Researcher: The target is a hydrolase, or possibly one domain of it: METDYKIIAVDFDGTLCYSNWPDLGAPNKTLIEYLIKEKAAGNKLILWTCRAGQALMDATRWCEDHGVSFDAVNDNLPEIVELYGNNSRKITCDLYIDDRSVYIDAMGNLQGAAL

The starting design is a 66-residue minibinder: NIKYKARSIHNKVNLIILQKGDVKAAKEKLKEMLKGFSEKDIKIIKKIAKEKFKEMGMEEYFEKLN

This is the structural model for those sequences.
Amino acid sequence: METDYKIIAVDFDGTLCYSNWPDLGAPNKTLIEYLIKEKAAGNKLILWTCRAGQALMDATRWCEDHGVSFDAVNDNLPEIVELYGNNSRKITCDLYIDDRSVYIDAMGNLQGAAL
Amino acid sequence: NIKYKARSIHNKVNLIILQKGDVKAAKEKLKEMLKGFSEKDIKIIKKIAKEKFKEMGMEEYFEKLN
């Protein structure tokens, strides 16, 4: 990517917060500390969640209470939109963090959570 | 150009609402960022912002900003 910083997109439910919808739950302390360090190093955070409305506000306030502030929510960073001249639905970032993810390793095989 | 500036304005105002819950501060920030724009450009900016707030289920907060 053409930026001097990393962009990290992170999910809320089951990732940052071990929620049981509609209830909030325990924080993923390891992930929270990682994200705090990344932001302090000058990197950018995007919250990428299926939440909307009040449920979205509940999630962002919960994150603030745990020291995590985002540079964008469910959207690309404005500078990325300006760089490419459009705003794709897929979030442009260097890293996706989600409990419901599978990735393709260097050999072309599926890797990730055993679900 | 105006679309890109509208996106940045929306992002900053939206974060205040989402992370601070402070509609008054968000309204003040919007007023500050709109300084120097024509009435025509302000209408374009607000139209783009309204659509984005609606997508997030936050349209009621956009109405409070007006």
């Amino acid at each position: 990517m053409e930026t001097d910083y990393k962009i990290i997109a992170v999910d809320f439910d089951g990732t940052l917060c071990y929620s049981n919808w509609p209830d909030l739950g325990a924080p993923n302390k390891t992930l929270i500390e990682y994200l705090i360090k990344e932001k302090a190093a000058g990197n950018k955070l995007i919250l990428w969640t299926c939440r909307a409305g009040q449920a979205l506000m509940d999630a962002t306030r919960w994150c603030e209470d745990h020291g995590v502030s985002f540079d964008a929510v469910n959207d690309n960073l404005p500078e990325i939109v300006e760089l490419y001249g459009n705003n794709s639905r897929k979030i442009t970032c260097d890293l996706y963090i989600d409990d419901r993810s599978v990735y393709i390793d260097a050999m072309g095989n599926l890797q990730g959570a055993a679900l | 150009n105006i679309k890109y500036k509208a996106r940045s304005i929306h992002n900053k105002v939206n974060l205040i609402i989402l992370q601070k819950g402070d509609v008054k501060a968000a309204k003040e920030k919007l007023k500050e960022m709109l300084k120097g724009f024509s009435e025509k450009d302000i209408k374009i900016i607000k139209k783009i912002a309204k659509e984005k707030f609606k997508e997030m289920g936050m349209e009621e907060y956009f109405e409070k900003l007006n």

Where does it sit?

Modeller: The binder's first helix lies across target loop residues S69 to V73 and helical residues including L56, M57, T60, E64, P78 and E82. Its third and fourth helices reach target G53, M57 and D75. All structures and binding effects here are computed, not measured. Each variant is compared with the parent, the best design so far.

Researcher: Take binder mutations L15->I, Q19->L and M56->K. L15 rests on target D71 and A72, Q19 hydrogen-bonds to target F70's backbone, and M56 contacts target G53 and V73.

Modeller: The modelled interface deteriorates sharply, leaving no reliable placement. Leucine cannot make glutamine's side-chain hydrogen bond, but any of the three could be responsible.

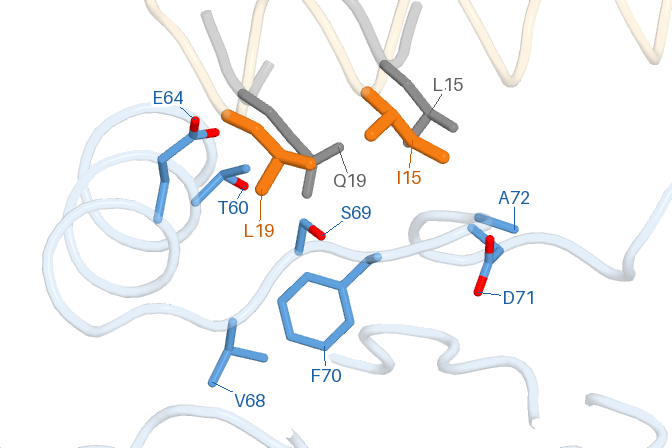
Q19->L and L15->I near target E64, F70 and D71, with old side chains gray, new ones orange and target residues blue. Here and below, any dashes link polar atoms that lie close in one sampled model; the text follows the consensus of the predictions, so the two can differ.

Researcher: What about L18->K alone? This first-helix leucine nestles against target L56, M57, T60 and V73, with a backbone hydrogen bond to T60.

Modeller: The calculation strongly disfavors it and finds no convincing pose. Burying a charge in that largely nonpolar patch is probably costly.

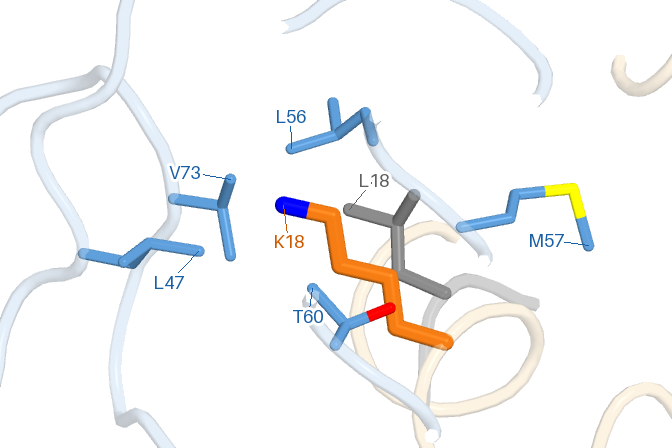
L18->K laid onto the parent's pose, by target L56, M57, T60 and V73.

Researcher: In the third helix, K40->E, I44->K and K52->Y? Only K52 engages the target, through a salt bridge to D75.

Modeller: This variant is disfavored. Y52 makes no lasting contact, and the lost charge pair may outweigh new packing by binder R7 on target D75, though the other mutations could contribute.

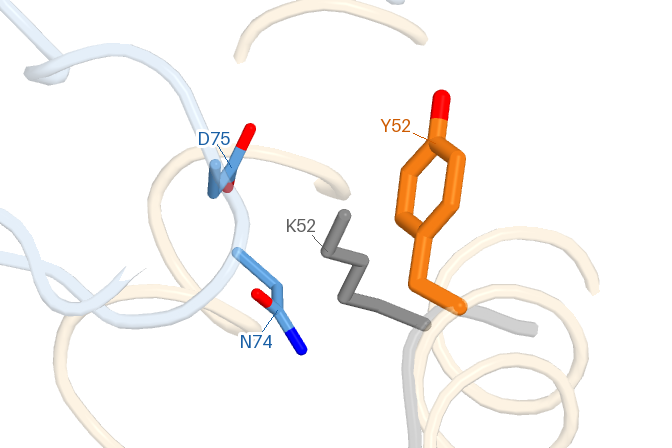
K52->Y beside target N74 and D75.

Researcher: And N66->Q, at the binder's tail, which has no stable target contact?

Modeller: The modelled interface improves, and this becomes the parent. Q66 also stays clear, while binder M58 loses its contact with target G53, so the contacts don't explain the gain.

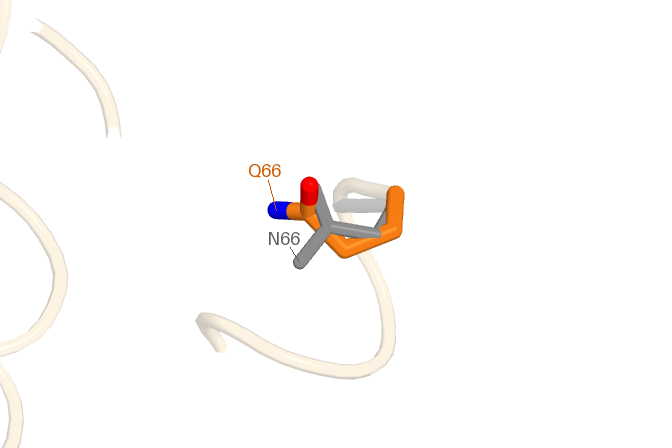
N66->Q, with no target residue close enough to draw.

Researcher: Consider R7->Y, N11->Y and L15->Y along the first helix. R7 touches target V81, N11 meets target P78 and hydrogen-bonds to D71's backbone, and L15 leans on D71.

Modeller: They are heavily disfavored, with no dependable pose. Three aromatic rings may overcrowd this face.

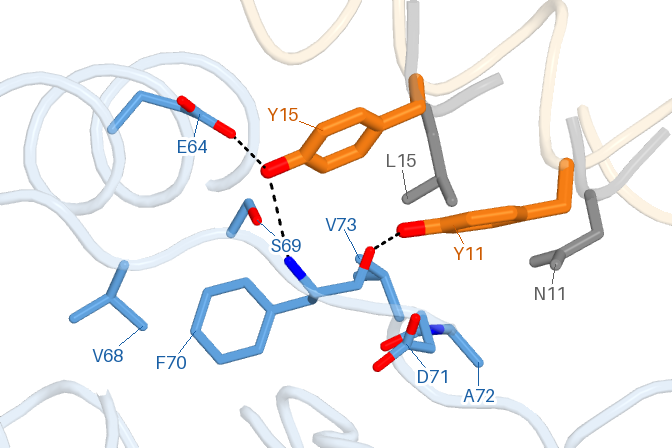
L15->Y and N11->Y along target S69 to V73.

Researcher: How does Y61->I fare? That fourth-helix tyrosine lies against target M57.

Modeller: The modelled interface deteriorates. I61 still reaches M57, and binder R7 and N11 gain contacts with target N87 and A72, respectively. Perhaps a broad ring covers methionine better than a short, branched chain.

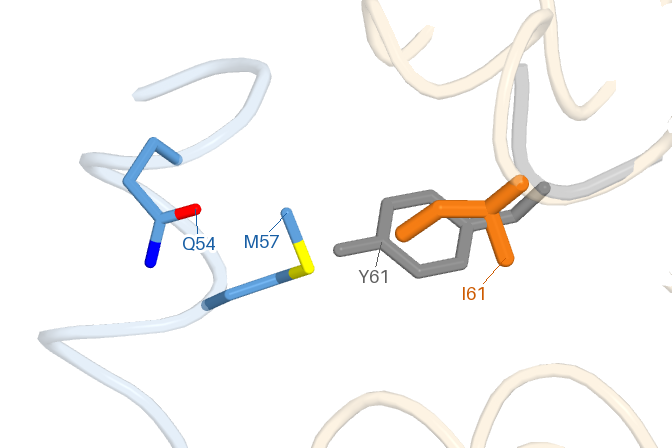
Y61->I near target Q54 and M57.

Researcher: Suppose Y61->F comes with S8->T and N11->H. Binder S8 and N11 both touch target P78, with N11 also bonded to D71.

Modeller: The calculation disfavors that by a wide margin. T8 only grazes P78, but H11 keeps the hydrogen bond and F61 stays on target M57. Such similar contacts leave the size of the loss unexplained.

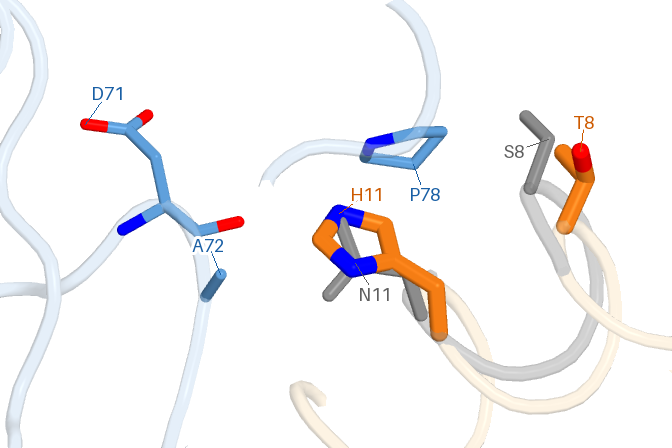
N11->H and S8->T by target D71, A72 and P78.

Researcher: What of R7->E, S8->V and A49->I? R7 and S8 sit on target V81 and P78, while third-helix A49 has no steady partner.

Modeller: The combination is favored and carried forward. E7 hydrogen-bonds to target N87, despite the like charge of nearby D75. V8 packs against P78, and binder Y4 gains a hydrogen bond to target E82. The new bonds and a nonpolar partner for proline plausibly help, but no mutation can be credited alone.

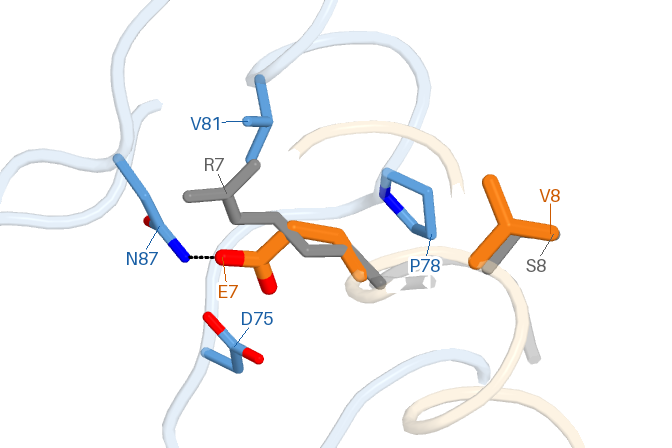
R7->E and S8->V among target D75, P78, V81 and N87.

Researcher: Then Y4->N, E7->L and N11->R? These first-helix residues hydrogen-bond to target E82, N87 and D71, respectively.

Modeller: A large deterioration follows in the modelled interface, and the binder's placement becomes uncertain. Disturbing those bonds together, while removing Y4's ring from target P78, may be the cause.

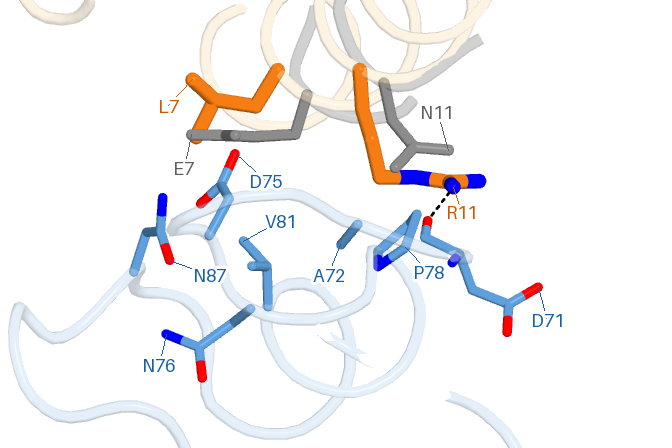
N11->R and E7->L near target D71, P78 and N87.

Researcher: How about E7->Q, N11->T and Y61->I? E7 sits near target D75 and N87, N11 bonds to target D71, and Y61 covers target M57.

Modeller: The calculation disfavors them. Neutral Q7 hydrogen-bonds to target D75, N87 and the N76 backbone, but T11 lacks the D71 bond and I61 leaves M57. Those losses could mask a benefit from glutamine.

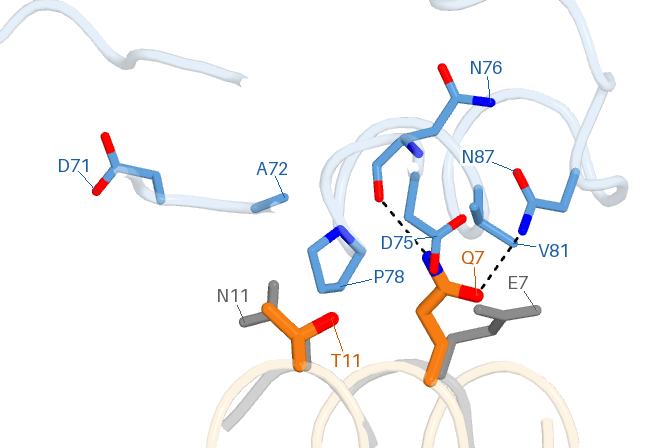
E7->Q and N11->T near target D71, D75, N76 and N87.

Researcher: Take L15->Y, L18->M and K20->E. L15 touches target D71, L18 occupies the patch around target V73, and K20, initially paired with target E64, now just brushes target R61.

Modeller: The modelled interface deteriorates badly, with no trustworthy pose. Methionine stays nonpolar, so its shape, tyrosine's bulk or an acid near target E64 could each be the trouble.

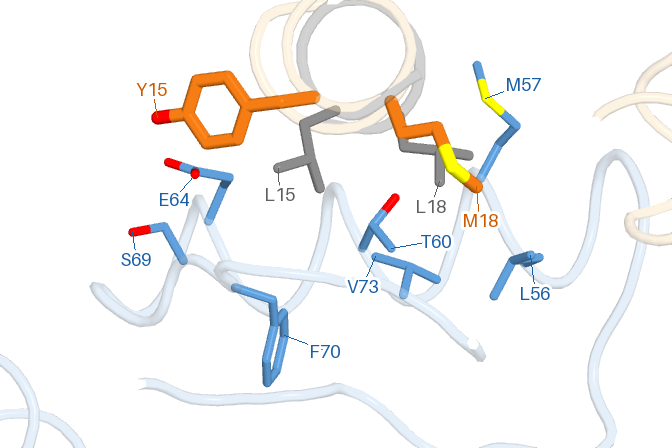
L18->M and L15->Y by target M57, E64, F70 and V73.

Researcher: What does L18->E do by itself, against target L56, M57, T60 and V73?

Modeller: It is strongly disfavored, and no pose is credible. With lysine faring similarly, the patch appears to resist either charge.

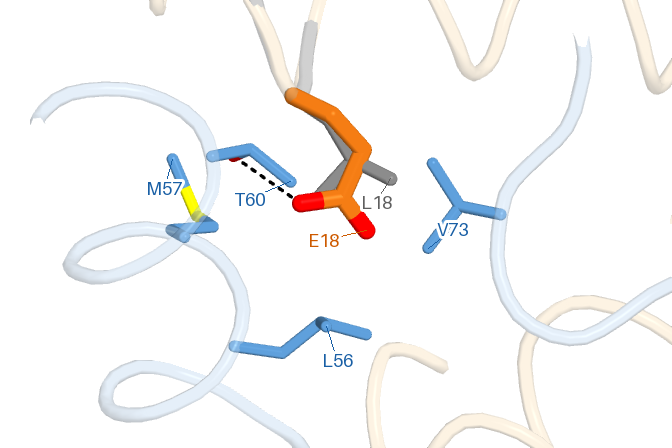
L18->E facing target L56, M57, T60 and V73.

Researcher: And I17->L, L18->A and Y61->V? I17 skims target M57, which L18 and Y61 both pack against.

Modeller: Here the modelled interface deteriorates greatly. V61 stays on M57, but L17 makes no steady contact, A18 reaches only target T60, and binder Q19 loses its bond to target F70. Alanine probably leaves the patch underfilled.

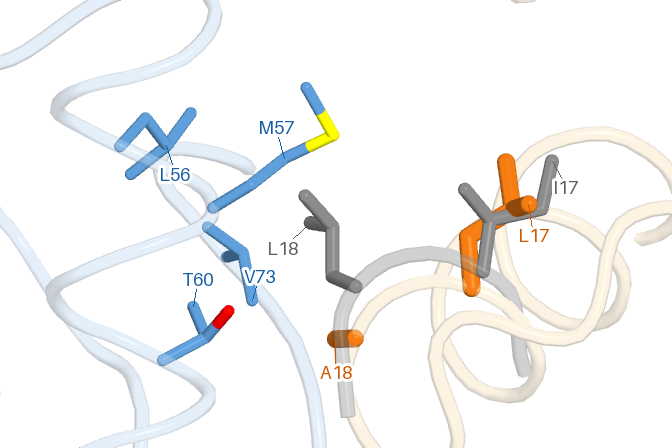
L18->A and I17->L by target L56, M57, T60 and V73.

Researcher: What happens with N11->S, I17->F and L18->W? N11 holds target D71's backbone, I17 borders target M57, and L18 sits in the adjoining patch.

Modeller: The calculation weighs heavily against them and cannot place the binder with confidence. The adjacent rings may be too bulky, and serine too short to reach D71.

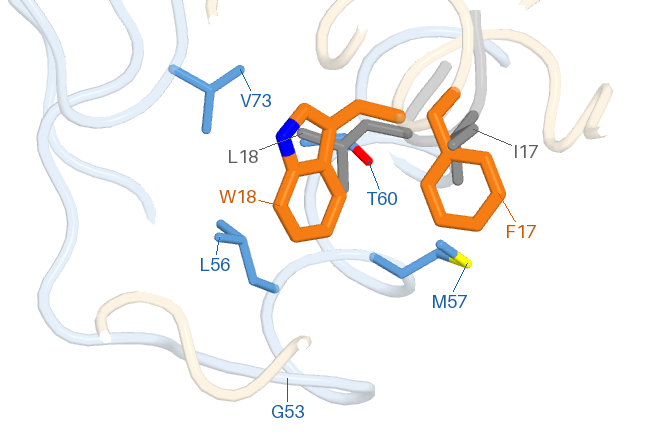
L18->W and I17->F near target G53, M57 and V73.

Researcher: Consider K3->A and N14->I in the first helix, with K40->E in the third. None has a persistent target contact.

Modeller: The modelled interface improves, making this the parent. The new residues don't engage the target either, so the contacts offer no explanation. Better helix stability is one possibility. K40->E also appeared in a disfavored variant, so its own effect is unclear.

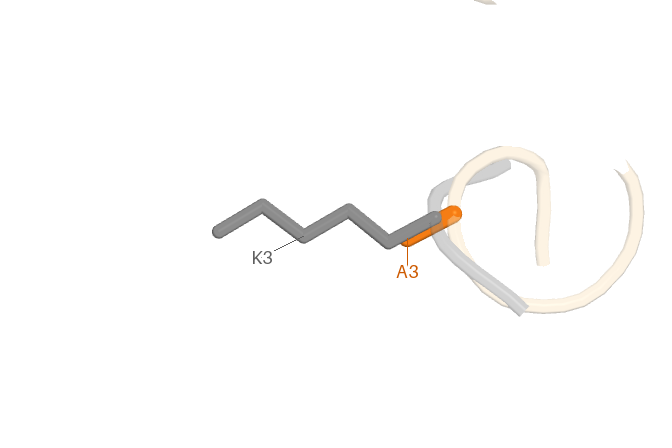
K3->A, with no target residue near enough to show.

Researcher: How do Y4->A, L18->F and Q19->S fare? Y4 meets target P78 and E82, L18 the patch around target V73, and Q19 target E64, S69 and F70.

Modeller: They are disfavored by a large margin. F18 retains leucine's packing partners but not the backbone bond to target T60, while A4 and S19 scarcely reach target E82 and E64. Lost hydrogen bonds and packing probably add up.

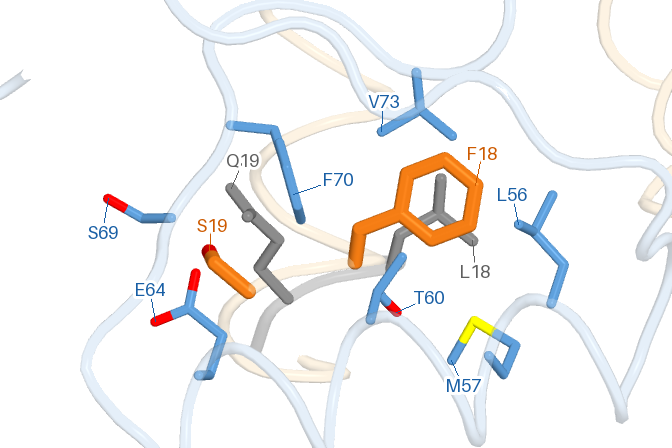
L18->F and Q19->S by target T60, E64, F70 and V73.

Researcher: And I17->M, L18->S and Q19->Y? I17 grazes target M57, L18 packs beside it, and Q19 bonds to target F70.

Modeller: The modelled interface deteriorates severely, without a reliable pose. Small, polar serine likely suits the patch poorly, and tyrosine may not fit glutamine's place.

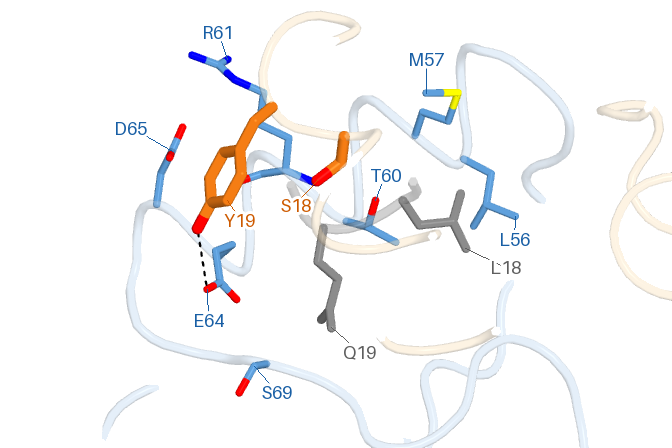
L18->S and Q19->Y near target M57, T60, E64 and S69.

Researcher: Which design comes out best, and what does this target want?

Modeller: It carries K3->A, R7->E, S8->V, N14->I, K40->E, A49->I and N66->Q, and is strongly favored over the start, with a confidently predicted interface: NIAYKAEVIHNKVILIILQKGDVKAAKEKLKEMLKGFSEEDIKIIKKIIKEKFKEMGMEEYFEKLQ

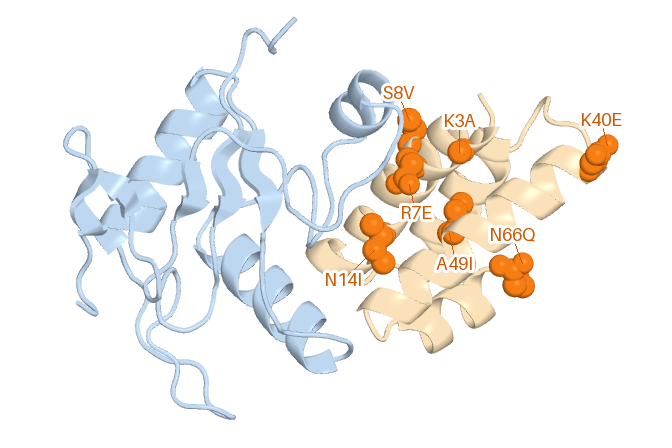
The final complex, target pale blue and binder pale orange, with side chains changed from the start as orange spheres.

Modeller: The predictions favor leucine at binder position 18, against target L56, M57, T60 and V73. Either charge there is strongly disfavored alone, and every other replacement appears only in strongly disfavored combinations. Tyrosine at binder 61 is preferred to isoleucine on target M57.

The remaining preferences are less certain because the mutations come in groups. Along the first helix, the predictions favor Y4 on target P78 and E82, a hydrogen-bonding residue at 7 for target N87, and compact nonpolar V8 and L15 facing the loop and P78. They also favor the amides N11 and Q19 for the target's backbone at D71 and F70. The best design keeps K20 and K52 paired with target E64 and D75, and methionines at binder 56 and 58 beside target G53. The calculations argue against crowding the first helix with extra rings, shrinking its packing residues or giving up its hydrogen bonds to the target's backbone.